# Editing a minibinder against an archaeal DUF504 protein

The target, a DUF504 domain-containing protein from a Candidatus Woesearchaeota archaeon: MIPIKELLNKIKWDKNENPEDYTVGYYDRLKKEIIEIPYNKITHISENFMLIDANGEEKMIPLHAIKIARKKGEQLWKRPISKD

The starting minibinder, 88 residues long: GLRRFRLRPRVADDNDEARALLERFAGITVDASAFDPDESEDDIRAFLMAAALEIFRDAAGRLSSVEATDDEGRRYPFPFNGNRIVLQ

Here is the predicted structure of the unmutated complex.
């Protein structure tokens, strides 16, 4: 399973990929749920974090919070949610 | 504890280019709930410092610092000294 940063960059730069096909889900400990967003809401991808547009507000999400990615609704990338 | 940080770049000169940089990078927030439960406030601040350096590196010739403000209104300036942030 490739690192999430490599997957995010592949979706962005690979001409054979359509970013509109993808969603990304990150875990929020307070809500106790994975929040899935369209890939196109990601405005910046960095080494340890991404910036997303959350209803007109730019939010920084650490990359290790990403737990799932889907292509056309089907899971293609997943890792466990850290408990506590 | 701290729950949200807002990052704001600071510029040395007030001009049209500096204003455009500030508008581009204004208002980034971070929710502590996106971090693992064993990460302390100090760990989150270290993450924010490293992230600020990375986000604003492309504008580095025009920045004097990056400031974080917590949800209690406290300010944490990160002065930019060449290729590193200097803690105060």
């Amino acid at each position: 399973m490739i690192p999430i940063k490599e997957l995010l960059n592949k979706i962005k730069w690979d001409k054979n990929e359509n970013p509109e096909d993808y969603t990304v889900g990150y875990y929020d400990r307070l809500k106790k749920e994975i929040i899935e967003i369209p890939y196109n809401k990601i405005t910046h991808i960095s080494e340890n974090f991404m910036l997303i547009d959350a209803n007109g507000e730019e939010k920084m999400i650490p990359l290790h919070a990403i737990k799932i990615a889907r292509k056309k609704g089907e899971q293609l990338w997943k890792r466990p949610i850290s408990k506590d | 504890g701290l729950r949200r940080f807002r990052l704001r770049p600071r510029v040395a000169d007030d001009n049209d280019e500096a204003r455009a940089l500030l508008e581009r990078f204004a208002g980034i927030t971070v929710d502590a709930s996106a971090f693992d439960p064993d990460e302390s406030e100090d760990d989150i601040r270290a993450f924010l410092m490293a992230a600020a350096l990375e986000i604003f590196r492309d504008a580095a010739g025009r920045l004097s610092s990056v400031e974080a403000t917590d949800d209690e209104g406290r300010r944490y300036p990160f002065p930019f000294n060449g290729n590193r942030i200097v803690l105060q």

The target site includes a strand from Glu57 to Pro62, with His44, Phe49 and Leu51 on nearby strands. It also takes in Tyr26 to Leu30, the Ser46 to Asn48 loop, and His64, Ala65 and Lys67.

Every structure here, and every gain, loss or tie, is a computational estimate rather than a measurement. Each variant is built from and compared with the incumbent, the best design so far. Initially that is the starting design, which cannot be reliably placed on the target.

## R4Q, V30D and A51V

These edits to the binder's first strand, second strand and second helix decrease predicted affinity. They remove a positive charge, add a negative one and enlarge a small side chain, but no dependable binding mode shows which matters.

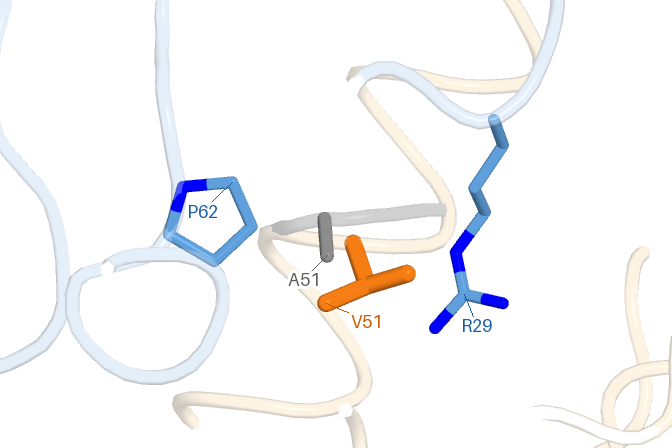
A51V near target Arg29 and Pro62, with the old side chain gray, the new one orange and target residues blue. Here and below, any dashes link polar atoms that lie close in one sampled model; the description keeps to bonds found in a majority of the models.

## E39Y and F47L

With an aromatic ring added to a binder loop and another removed from the second helix, the modelled interface deteriorates. Placement remains uncertain, so contacts offer no explanation.

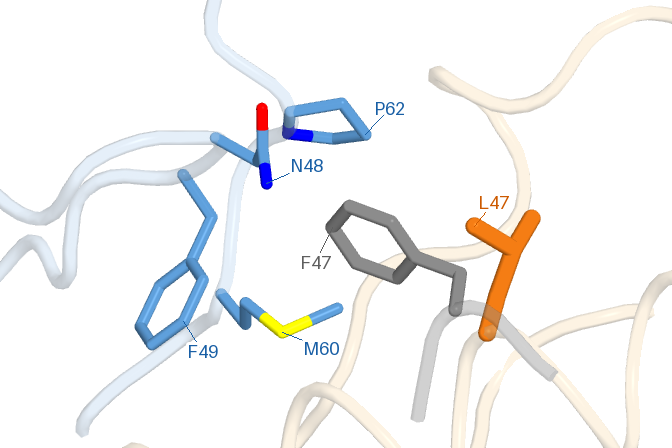
F47L beside target Asn48, Phe49, Met60 and Pro62.

## I28T, E54L and I55Q

This trio is expected to hurt. Two binder isoleucines turn polar and a helix glutamate turns hydrophobic, without giving the binder a definite position.

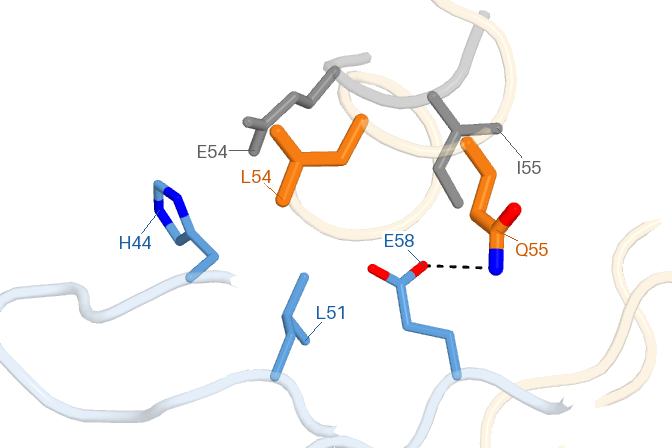
E54L and I55Q with target His44, Leu51 and Glu58.

## D36Q and P37K

Predicted affinity decreases with this pair. The binder loop becomes more positive and loses proline's rigidity, but the complex is too uncertain to interpret.

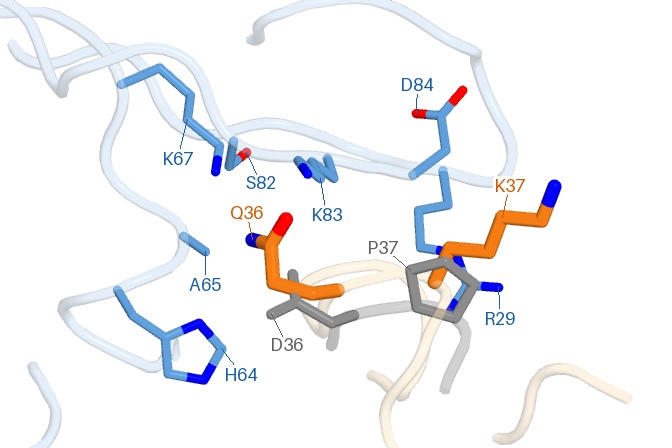
D36Q and P37K with target residues including Arg29, His64 and Lys67.

## E39K and F47R

Placing positive charges at these two binder positions is expected to hurt. Again no credible binding mode emerges, and the starting design remains the incumbent.

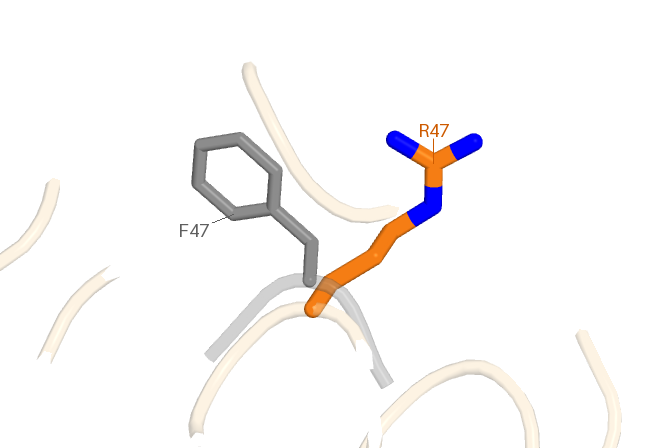
F47R, with no target residue near enough to draw.

## T29I and D58E

The modelled interface improves greatly, and this variant becomes the incumbent. The binder now docks in a defined way. Its Ile29, on the second strand, rests against target Glu57 and forms backbone hydrogen bonds with target Glu58 and Met60, as paired strands do. On the second helix, binder Glu58 hydrogen-bonds to target His44 and Ser46 and touches Phe49.

Isoleucine favors strands, and glutamate reaches farther than aspartate. Either could contribute, but neither is tested alone.

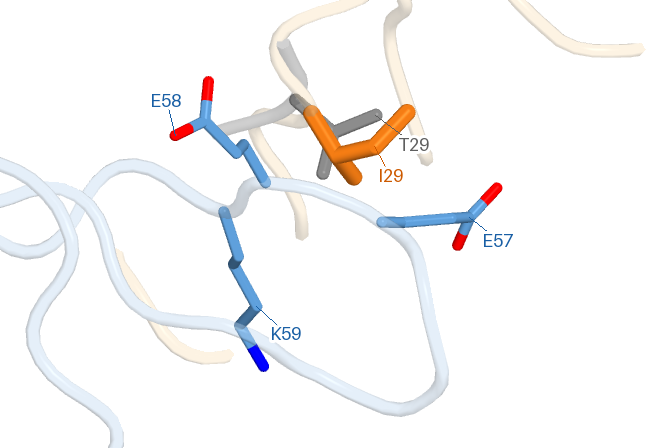
T29I alongside target Glu57, Glu58 and Lys59.

## R4A, E39P and I55R

Predicted affinity drops sharply, and the docking becomes unreliable. In the incumbent, binder Arg4 forms a salt bridge with target Glu57, binder Glu39 grazes target Arg29, and binder Ile55 leans on target Met60. Losing the bridge or putting a charge against methionine could each be costly.

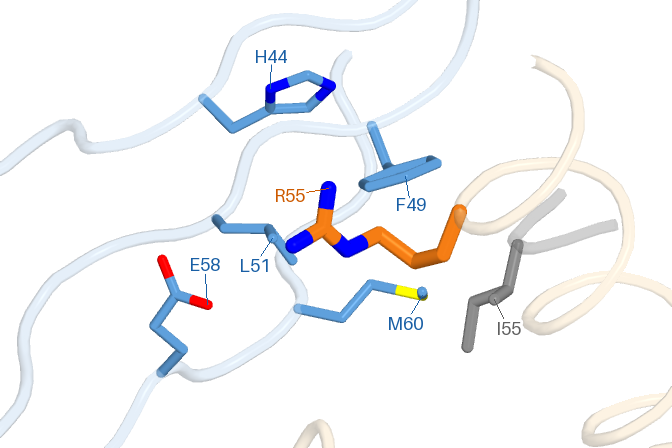
I55R overlaid near target His44, Phe49, Leu51, Glu58 and Met60.

## R75P

This edit to the binder's fourth strand is expected to hurt badly. Neither residue keeps a lasting contact with the target, and new contacts elsewhere, including binder Glu39 with target His64, do not explain the loss. Proline lacks a backbone NH and may disturb the binder's own sheet.

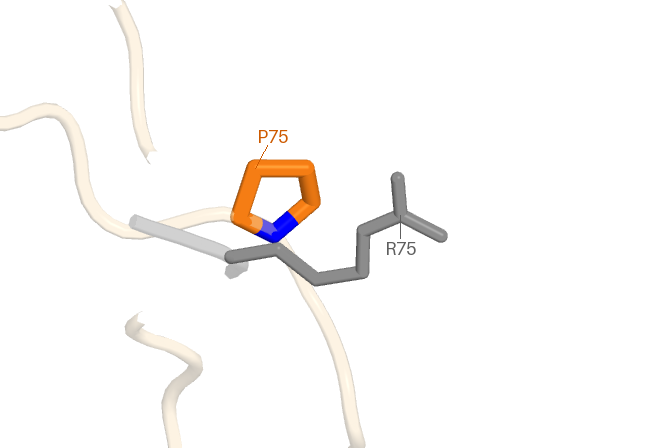
R75P, with no target residue within drawing range.

## E39A

Trimming this loop side chain brings a large increase in predicted affinity, making a new incumbent. Binder Glu39 only brushed target Arg29, alanine makes no consistent contact, and binder Val30 loses its contact with target Met60. The contacts leave this gain unexplained.

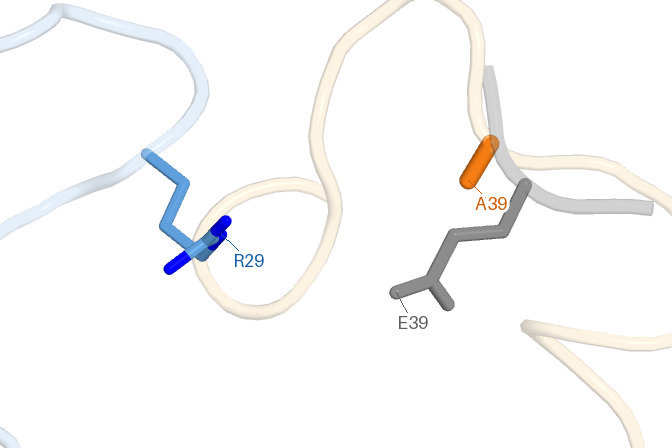
E39A near target Arg29.

## P37D, E54D and R75P

Together these edits make the modelled interface deteriorate. Binder Asp37 gains a hydrogen bond to target Tyr27, while the shorter Asp54 still bonds to target Asn48 but no longer touches Phe49. Salt bridges from binder Arg6 and Arg24 disappear, as does the backbone link from binder Ile29 to target Glu58. Pro75, already unfavorable alone, may share the blame.

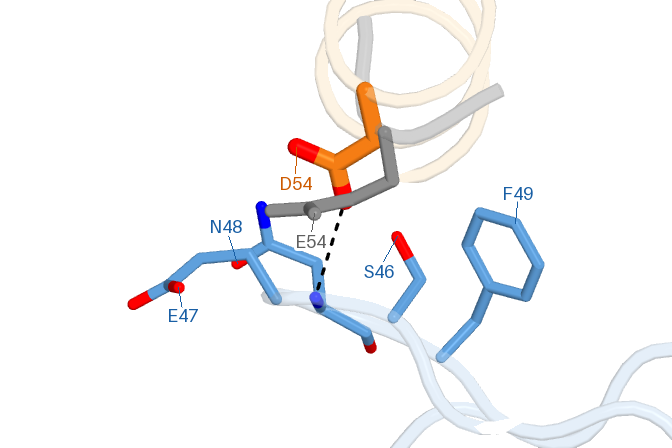
E54D beside target Ser46, Glu47, Asn48 and Phe49.

## A34N

On its own, this loop edit decreases predicted affinity. Binder Ala34 scarcely reached target Arg29, whereas asparagine contacts target Tyr26 and hydrogen-bonds to Lys59 and the Tyr27 backbone. However, the binder repositions. Its Arg4 and Arg24 lose their salt bridges, and its Arg4 and Asp31 approach target residues of matching charge, Lys59 and Asp28. These costs may outweigh the local gains.

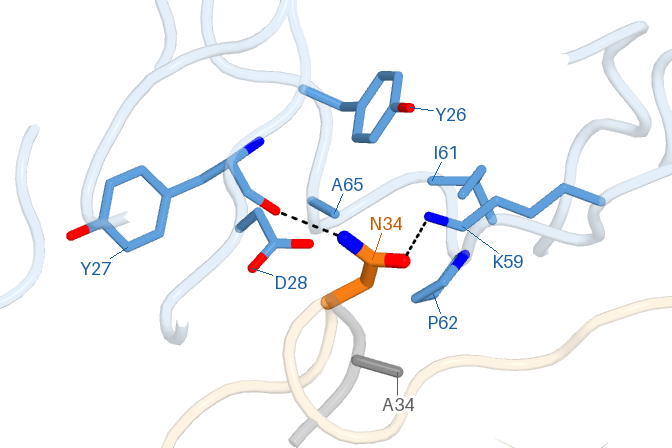
A34N among target residues including Tyr26, Tyr27 and Lys59.

## R4K, E54D and E58K

The modelled interface deteriorates severely, leaving no trustworthy docking. All three original binder residues made polar contacts: Arg4 with target Glu57, Glu54 with Asn48, and Glu58 with His44 and Ser46. The charge reversal is the most drastic edit, since lysine cannot accept hydrogen bonds, but its effect is not isolated.

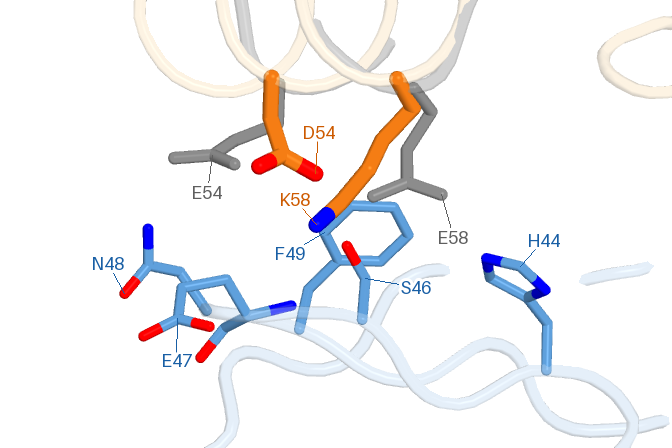
E58K and E54D overlaid near target His44, Ser46, Glu47, Asn48 and Phe49.

## A32N, F47Y and E58N

This combination is expected to hurt. Binder Asn32 sits more firmly against target Leu30, but Tyr47 only skims target Met60 and Pro62, where phenylalanine rested on Pro62. Binder Asn58 keeps the bond to target His44 while losing Ser46 and Phe49. The looser fit of the second helix is a plausible cause.

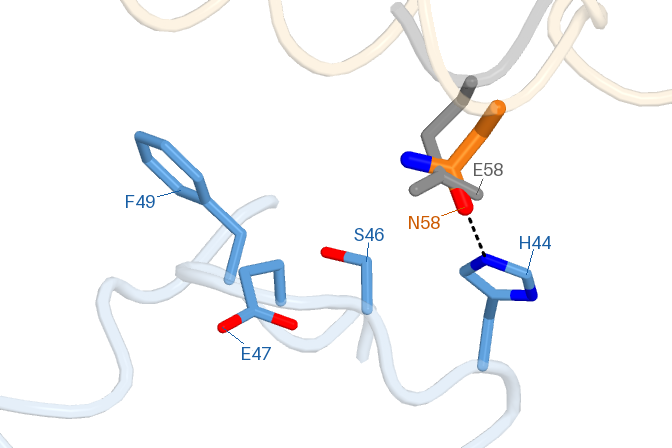
E58N with target His44, Ser46, Glu47 and Phe49.

## L21V, F25Y and A34N

Predicted affinity increases, and all three edits pass into the new incumbent. On the binder's first helix, position 21 stays out of the interface. Phe25 had no stable contact either, but Tyr25 hydrogen-bonds to target His44 and nestles against Phe49, Leu51 and Met60. Tyrosine suits a hydrophobic patch with a polar rim.

Binder Asn34 repeats its earlier contacts and adds target Ile61. The binder settles differently, trading the Arg6 and Arg24 salt bridges for packing by its Leu2, Leu7 and Arg24. Since A34N alone was unfavorable, the helix edits appear to make the difference, though their shares cannot be separated.

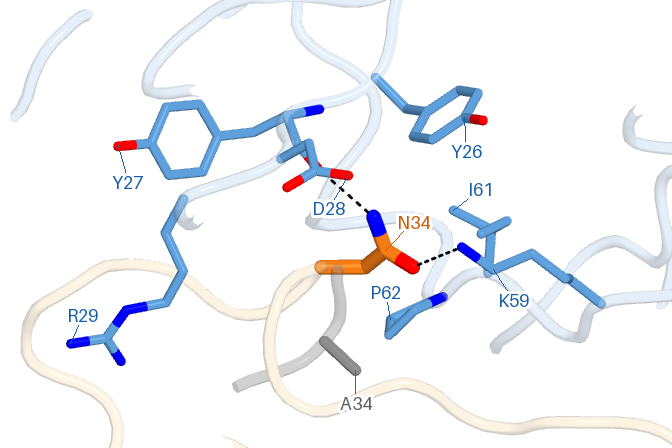
A34N surrounded by target residues including Tyr26, Tyr27, Lys59 and Ile61.

## S33A

Predicted affinity is essentially unchanged, so the incumbent keeps serine. Both binder residues touch target Leu30 and form a backbone hydrogen bond with target Arg29, suggesting that the hydroxyl is dispensable in this loop.

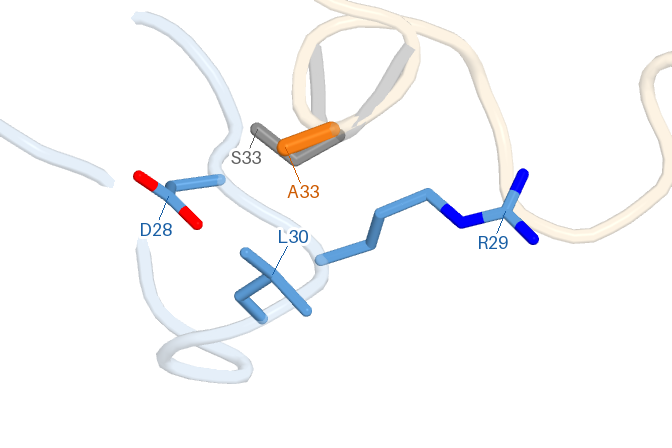
S33A beside target Asp28, Arg29 and Leu30.

## I29F and D36H

With these edits the modelled interface deteriorates. Binder Phe29 preserves the strand pairing but loses isoleucine's contact with target Glu57. Binder His36 gains a backbone hydrogen bond to target Arg29 but gives up aspartate's salt bridge to Lys67. Binder Arg4 also nears target Lys59, a possible repulsion.

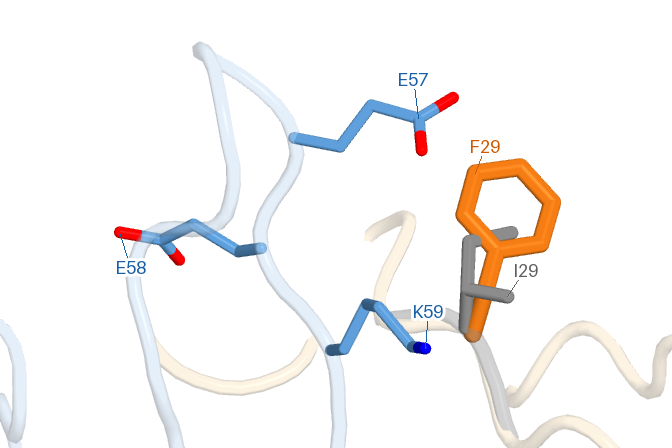
I29F alongside target Glu57, Glu58 and Lys59.

## G27A and F47W

Enlarging these two binder residues decreases predicted affinity steeply. Position 27 remains in glancing contact with target Glu58. Binder Phe47 lay against target Phe49, Met60 and Pro62, but tryptophan holds none of them, and binder Leu7, Arg24 and Tyr25 lose packing too. The bigger ring may not fit, or alanine may strain a backbone shape that glycine allows.

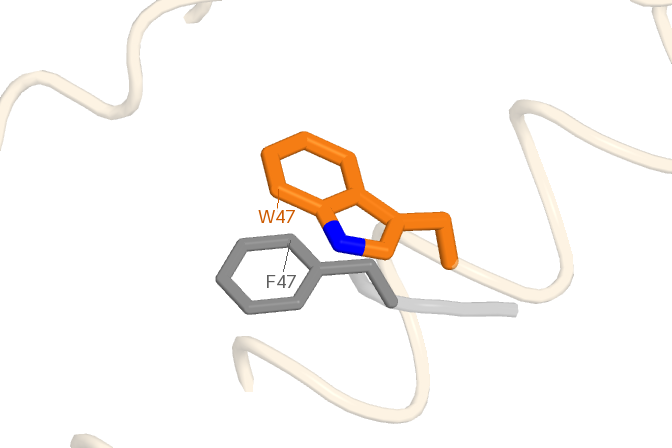
F47W, with no target residue close enough to show.

## V30T and D31E

Although conservative, these second-strand edits are expected to hurt greatly. Binder Thr30 keeps valine's contact with target Met60 and adds a hydrogen bond to its backbone. Binder Glu31 retains the salt bridge to target Lys59 but approaches negatively charged Asp28. Binder Ile29 loses its links to target Glu57 and Glu58, and binder Asn34 its bond to Lys59, suggesting that this strand needs a precise fit.

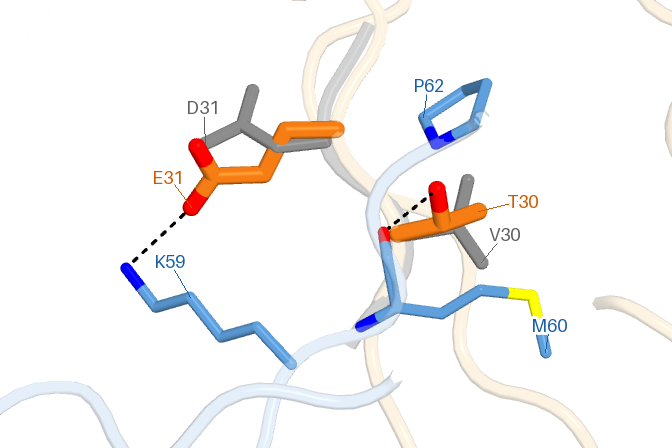
V30T and D31E near target Lys59, Met60 and Pro62.

## Y25L and D36G

Predicted affinity falls a long way, and the binder can no longer be placed reliably. Leucine lacks the ring and hydroxyl with which binder Tyr25 engaged target Phe49 and His44. Glycine removes the salt bridge from binder Asp36 to target Lys67 and may loosen the loop. Either loss could matter.

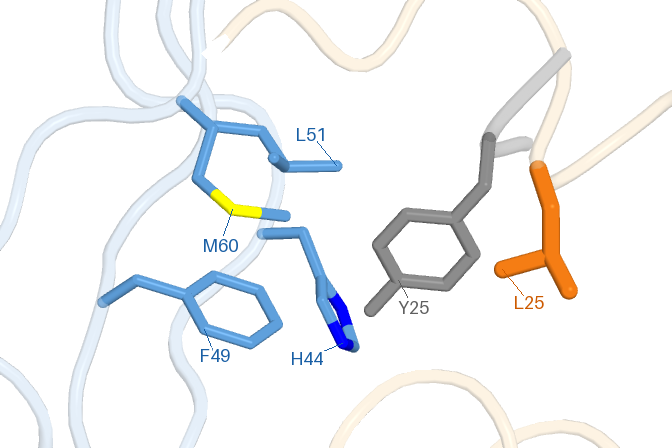
Y25L overlaid near target His44, Phe49, Leu51 and Met60.

## The resulting design

The best design carries L21V, F25Y, T29I, A34N, E39A and D58E. Its modelled interface is confidently defined and greatly improved over the start.

Its sequence: GLRRFRLRPRVADDNDEARAVLERYAGIIVDASNFDPDASEDDIRAFLMAAALEIFREAAGRLSSVEATDDEGRRYPFPFNGNRIVLQ

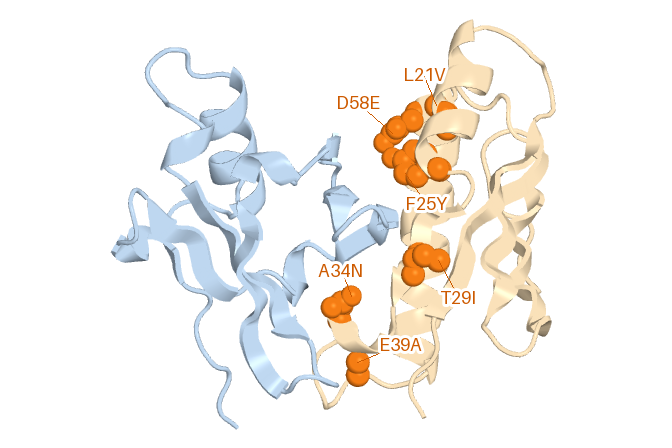
The final complex, with the target pale blue, the binder pale orange and changed side chains as orange spheres.

## What this target wants

The predictions favor a binder strand paired with target Glu58 to Met60, carrying branched hydrophobic residues at binder positions 28 to 30. Target Met60 and Phe49 form a nonpolar center, covered by binder Tyr25, Phe47 and Ala51, with Leu7 and Val30 also meeting Met60.

Around that center, they favor matched polar partners. Binder Arg4, Asp31 and Asp36 pair with target Glu57, Lys59 and Lys67, respectively. Binder Glu54 hydrogen-bonds to the target's Ser46 to Asn48 loop, and binder Tyr25 and Glu58 to target His44. In the binder's loop, alanine is preferred to glutamate at 39, serine or alanine serves at 33, and Asn34 is favored only alongside the first-helix edits.

The models argue against proline at binder position 75. More tentatively, because the edits came in groups, they disfavor replacing Phe47, shortening or reversing the acids at 54 and 58, removing the charge at 36, and bringing like charges near target Asp28 or Lys59. An added hydrogen bond should always be weighed against the contacts lost elsewhere.